A binder at this site on an ecdysozoan glutathione transferase has to cover aromatic and aliphatic side chains that lie among charged groups and loop backbone. Burying the nonpolar surface is generally favorable, but every polar group that loses its water needs a new partner.

The target sequence is: MVNYKLTYFNVTGLAEPIRLLLHQSGIKFEDIRFDFEEWPKIKPTTPLGQVPVLEIDGKPFVQSKAIARFIARKNN

The starting design, a helical minibinder of 75 residues, is: SIREKFLKVVKRVLKKYGSKNYKDLLKLFEKNIAKALDALIIEEGSDVLYEIFSRLKEEFGISTKEFMDFLDKLQ

Backbone model:
């Protein structure tokens, strides 16, 4: 079983494109959320000082474009 | 209004990032803010969303709750 974990801002609705792509692809994932005020504390814990961070079996992937391309390839 | 303040901040942020599609994104923001935000986040990354939040808070006193409520209404 492949374990997906997404770490991103606690937004709802349309400002969450990676979550939407994961849902549309039928990919189950652990949804880790934090508030905007928490970002300065969270930023140094991320691999490149960025979110979203998608972990696949513990291996982190960063940068929205790269993550979006990965998800798109799974849906081809 | 928060919408007007938001669009003002977005225009400045888009200029800062030097987006190749600045004019197209600005037009999209005027038509459909939610769709434009999704495109911007994918194109420029999450830092752009945090910068918009920070500028709204610093320049206009927009609270975290006000910003989150605004995003929720874009559905």
């Amino acid at each position: 079983m492949v374990n997906y974990k997404l770490t991103y801002f606690n937004v709802t609705g349309l400002a969450e494109p990676i979550r939407l792509l994961l849902h549309q692809s039928g990919i189950k994932f652990e949804d880790i959320r934090f508030d905007f005020e928490e970002w300065p504390k969270i930023k140094p814990t991320t691999p490149l000082g960025q979110v979203p961070v998608l972990e696949i079996d513990g291996k982190p992937f960063v940068q929205s474009k790269a993550i979006a391309r990965f998800i798109a390839r799974k849906n081809n | 209004s928060i919408r007007e303040k938001f669009l003002k901040v977005v225009k400045r942020v888009l200029k800062k990032y030097g987006s190749k599609n600045y004019k197209d994104l600005l037009k999209l923001f005027e038509k459909n803010i939610a769709k434009a935000l999704d495109a911007l986040i994918i194109e420029e990354g999450s830092d752009v969303l945090y910068e918009i939040f920070s500028r709204l808070k610093e320049e206009f006193g927009i609270s975290t709750k006000e910003f989150m409520d605004f995003l929720d209404k874009l559905q």

Nothing here has been measured; both structures and outcomes come from computational prediction. Each mutant is made from the running best and compared with it.

I42R, in binder helix 3, ranks about level with the start. The isoleucine rests against target P17, whereas the arginine only grazes P17, L21, S64, K65 and A68, and binder I41 comes away from target A15 and P17. The substitution is not kept.

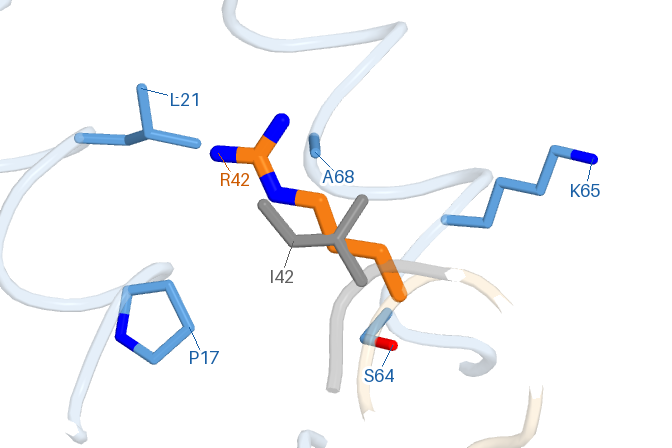
Binder I42R near target P17, L21, S64, K65 and A68, with the old side chain in gray, the new one in orange and target residues in blue. In every panel, a dashed line is a polar contact in that particular model; only those that persist from model to model count as bonds in the text.

T64S, in helix 5, is strongly favored by the calculation and becomes the running best. Threonine lies against target E37 and hydrogen bonds to it; serine, a methyl group smaller, bonds to target D35 instead. The pose shifts too: binder I41 and I42 take over from A34 against target L14, and binder S46 meets target W39. The gain may owe as much to this reseating as to the new hydrogen bond.

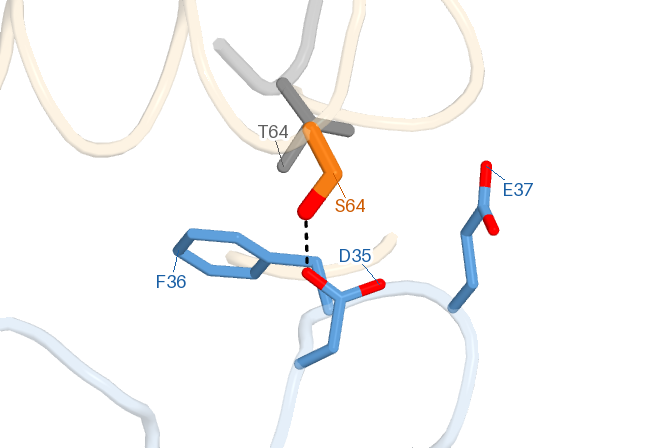
Binder T64S with target D35, F36 and E37.

With D38K in helix 3, the modelled interaction gets weaker. The aspartate sits against target L14, which the lysine only brushes, and binder I42 loses L14 as well. Neither side chain at position 38 has a charged partner on the target, so the contacts do not show whether the charge reversal itself matters.

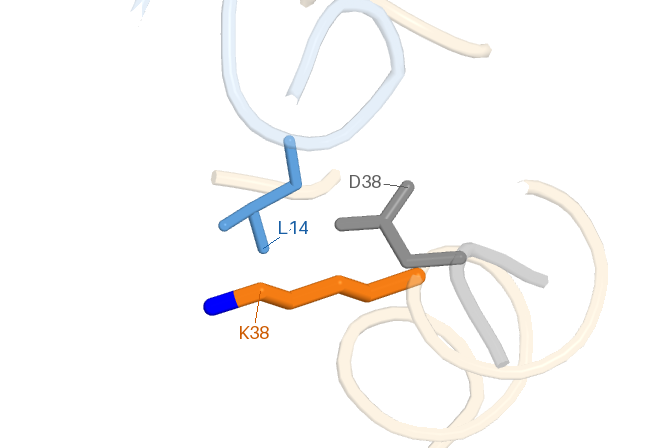
Binder D38K beside target L14, with the old binder superposed on the new pose.

F53L, in helix 4, ranks much lower. Phenylalanine spans target F36 and E37, while leucine reaches only F36, and binder L49 loses its own contact with that ring. Leucine is still hydrophobic, which suggests that the position needs the reach and flat face of an aromatic ring.

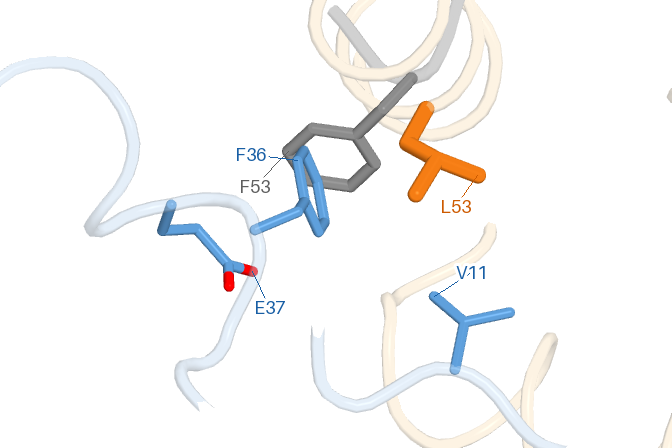
Binder F53L with target V11, F36 and E37.

The helix 5 mutant F67L is expected to be a weaker binder. The phenylalanine lies against target F36, but leucine finds no lasting contact with the target. The shorter side chain probably leaves a gap in the nonpolar enclosure around F36, and a new hydrogen bond from binder S64 to target E37 does not make up the loss.

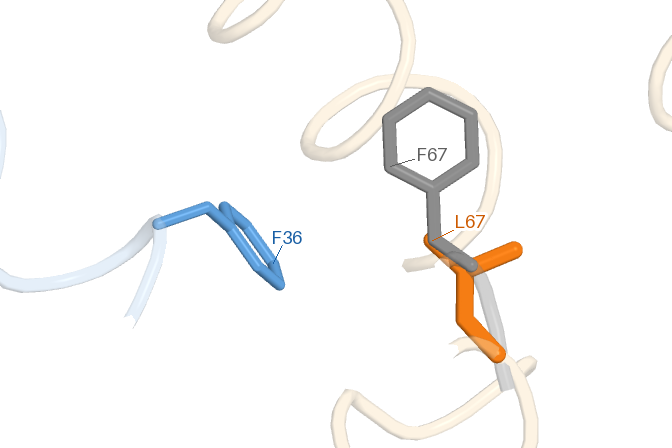
Binder F67L next to target F36.

D38E in helix 3, combined with D47E and L49F in helix 4, is disfavored by the calculation. Each keeps its target partners: E38 touches L14, E47 hydrogen bonds to W39 and forms a salt bridge with K43, and F49 lies against F9 and F36. Helix 3 contacts rearrange, however, with binder I41 moving from target L14 to A15 and P17. The added bulk may disturb the fit, though no single substitution can be blamed.

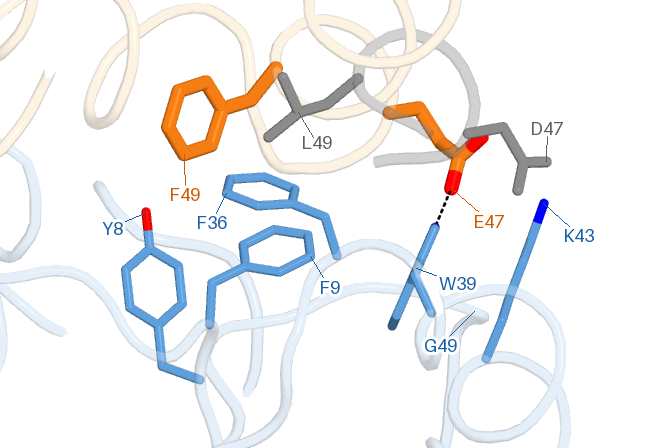
Binder D47E and L49F among target Y8, F9, F36, W39, K43 and G49.

F53Y leaves the ranking essentially unchanged. Tyrosine preserves the ring's contacts with target F36 and E37 and adds a hydrogen bond to E37. That bond may simply repay the cost of taking water from the hydroxyl and the carboxylate. The T64S design remains the running best.

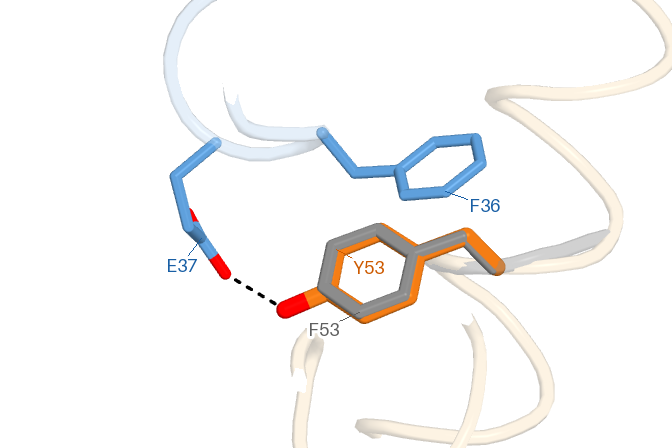
Binder F53Y with target F36 and E37.

When L49M, Y50A and S64K are made together, the modelled interaction gets much weaker. Methionine keeps target F9 but loses F36, and alanine gives up all of the tyrosine's contacts with target F36, W39 and P40. Lysine trades the hydrogen bond to target D35 for a salt bridge with E37. Uncovering the target's aromatic rings is a plausible cause, but the three effects cannot be separated.

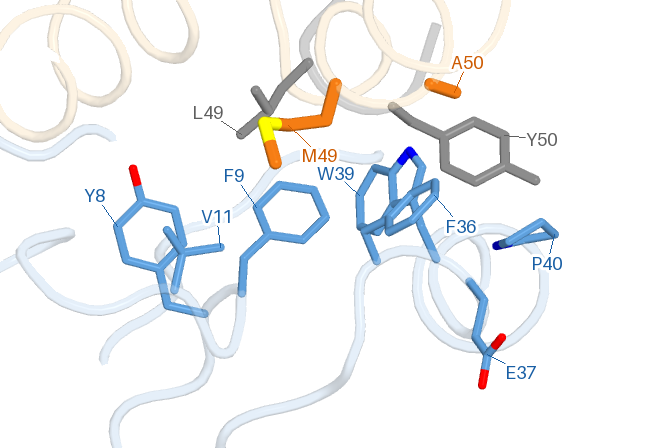
Binder L49M and Y50A with target Y8, F9, V11, F36, E37, W39 and P40.

The mutant combining E30K, L37Y and F53Y ranks higher, and all three substitutions pass into the running best. Position 30, in helix 2, has no persistent target contact with either charge. In helix 3, Y37 just reaches target V11, where leucine had no stable partner, and binder Y53 again hydrogen bonds to target E37. Elsewhere, binder I41 picks up target G13 and binder M68 picks up target D35. Since F53Y alone is neutral, the gain presumably involves one or both of the other substitutions, perhaps in concert with it.

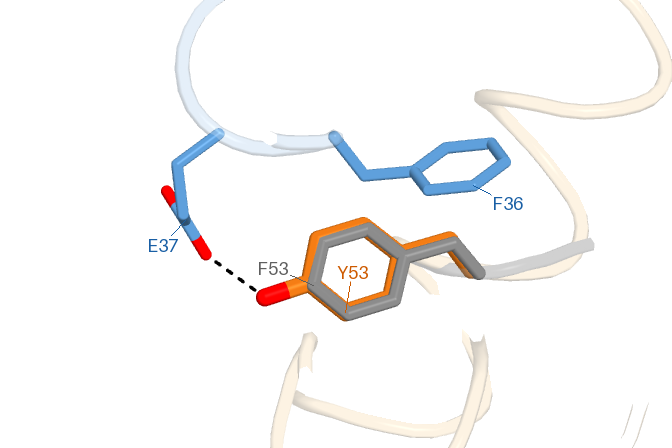
The F53Y substitution of the triple mutant, with target F36 and E37.

D47Q and Y50V in helix 4, together with Q75E at the binder's C terminus, give a mutant that is expected to bind more weakly. Q47 hydrogen bonds to target W39 and K43 but, being neutral, forfeits the salt bridge. V50 touches target F9, F36 and W39 while missing P40. E75 keeps a hydrogen bond to target T12 but loses the one to the backbone of G13. Any of these losses could contribute.

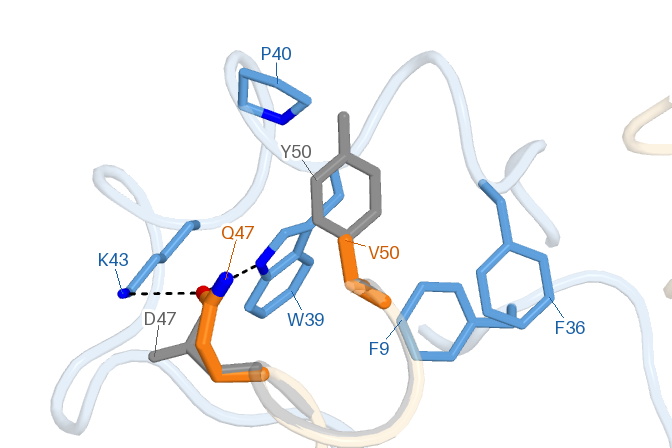
Binder Y50V and D47Q with target F9, F36, W39, P40 and K43.

S46R, in helix 4, is heavily disfavored by the calculation. The serine nestles against target F9, W39 and Q50, hydrogen bonding to Q50 and to the backbone of V51. Arginine retains the V51 bond but loses Q50 altogether, and binder L49 comes off target F9. This looks like a snug polar niche that suits a small hydroxyl better than a long charged chain.

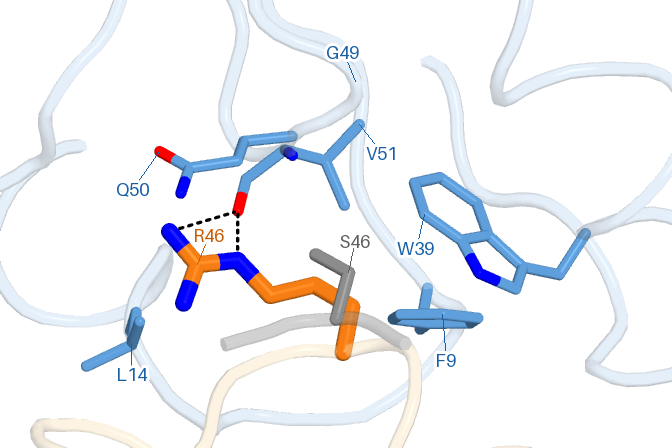
Binder S46R among target F9, L14, W39, G49, Q50 and V51.

I42R, now made on a background carrying four substitutions, ranks higher and joins the running best. Isoleucine and arginine both make only glancing contact with target L14 and K65, so the contacts do not explain the gain. The same substitution is neutral in the starting design, which suggests that its value depends on the pose or the surrounding sequence.

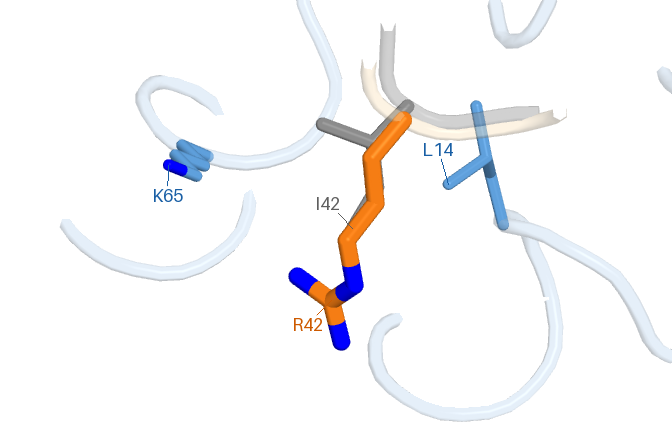
Binder I42R near target L14 and K65.

Y53R makes the modelled interaction far weaker. Arginine still touches target F36 and replaces the hydrogen bond to E37 with a salt bridge. However, binder K57 loses its own salt bridge to that glutamate, and binder S64 switches from target D35 to E37. The binder seems to give up an aromatic ring merely to exchange one ion pair for another.

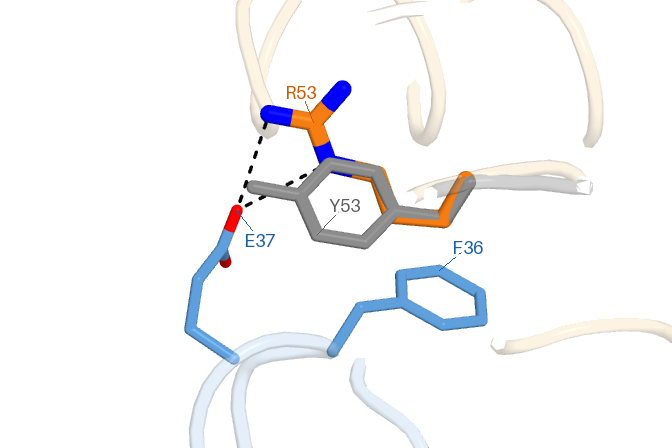
Binder Y53R with target F36 and E37.

Y37F, which removes only a hydroxyl from binder helix 3, ranks far lower. The tyrosine skims target V11 and G13, while phenylalanine makes no consistent contact. Binder I41 also loses target G13, and binder S46 loses its hydrogen bonds to target Q50. The hydroxyl may help to set the pose, but its light contacts hardly account for so large an effect.

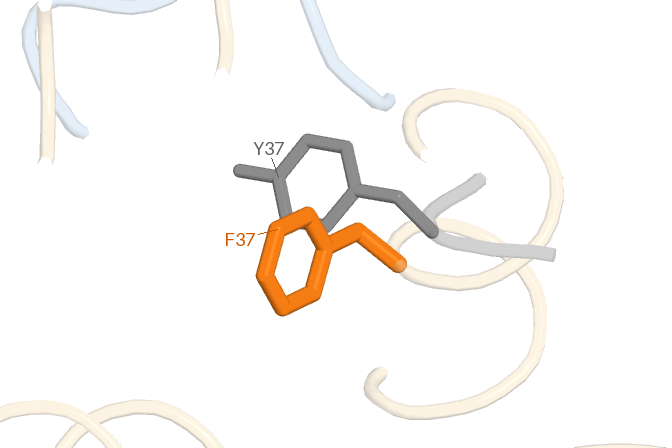
Binder Y37F, with the old binder superposed on the new pose and no target residue near enough to draw.

The Y50K mutant is expected to be a much weaker binder. Lysine can lay its methylene groups along target F36 and W39, but it misses P40, which the tyrosine also covers, and the hydrogen bonds from binder S46 to target Q50 disappear. A broad ring probably fills this surface better than a flexible chain, in keeping with the lower ranks of the mutants carrying alanine or valine here.

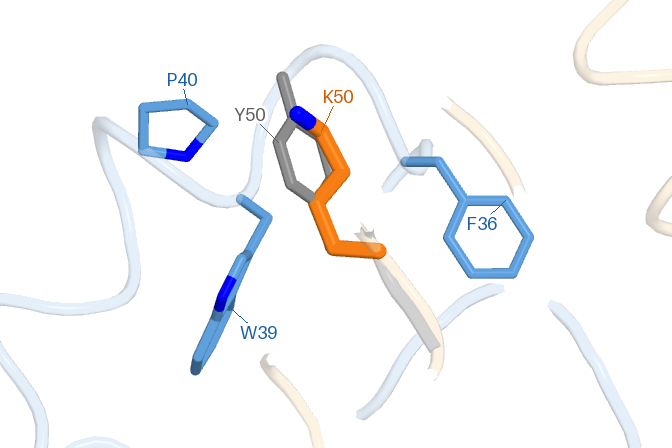
Binder Y50K with target F36, W39 and P40.

Y53A is strongly disfavored by the calculation. Alanine still touches target F36 but cannot reach E37; binder L71 loses F36, and binder S64 again moves from target D35 to E37. With leucine, arginine and alanine all costly, and phenylalanine about equal to tyrosine, the aromatic ring is the likely requirement at position 53.

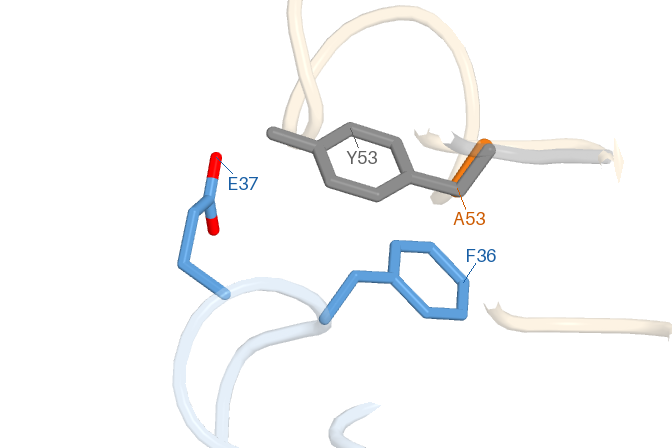
Binder Y53A with target F36 and E37.

The best design overall carries E30K, L37Y, I42R, F53Y and T64S. It ranks far above the start, and its interface is predicted with confidence.

Its sequence is: SIREKFLKVVKRVLKKYGSKNYKDLLKLFKKNIAKAYDALIREEGSDVLYEIYSRLKEEFGISSKEFMDFLDKLQ

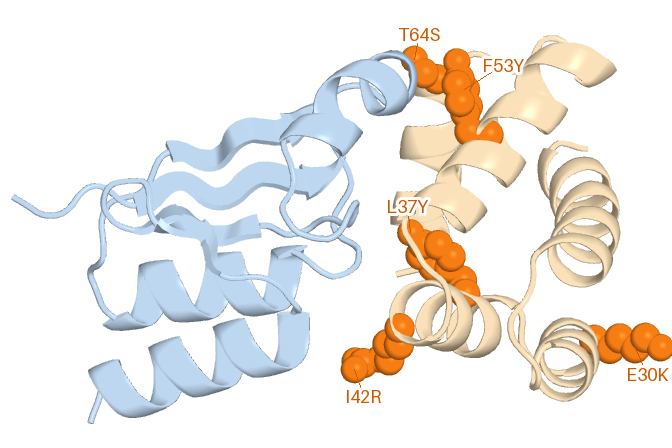
The final complex, with the target in pale blue, the binder in pale orange and side chains that differ from the start as orange spheres.

The predictions favor a binder whose helices 4 and 5 enclose target F36 and cover the neighboring F9 and W39. That calls for aromatic rings at binder positions 50, 53 and 67, supported in the model by the aliphatic L49, M68 and L71. Small hydroxyl side chains are preferred at binder positions 46 and 64, where one serine bonds to target Q50 and V51 and the other to target D35.

Around this core, the favored design pairs binder D47 with target K43, binder K57 with target E37 and binder D72 with target T12, although none of these residues is varied on its own. On helix 3, I41 covers target G13 and L14, and the calculation prefers tyrosine to phenylalanine at position 37 and, in the improved background, arginine at 42. The changes to avoid are removing the core rings, putting a long charged side chain at 46 or lysine at 38, and dropping the Y37 hydroxyl. New salt bridges to target E37 do not rescue the mutants that give up aromatic packing.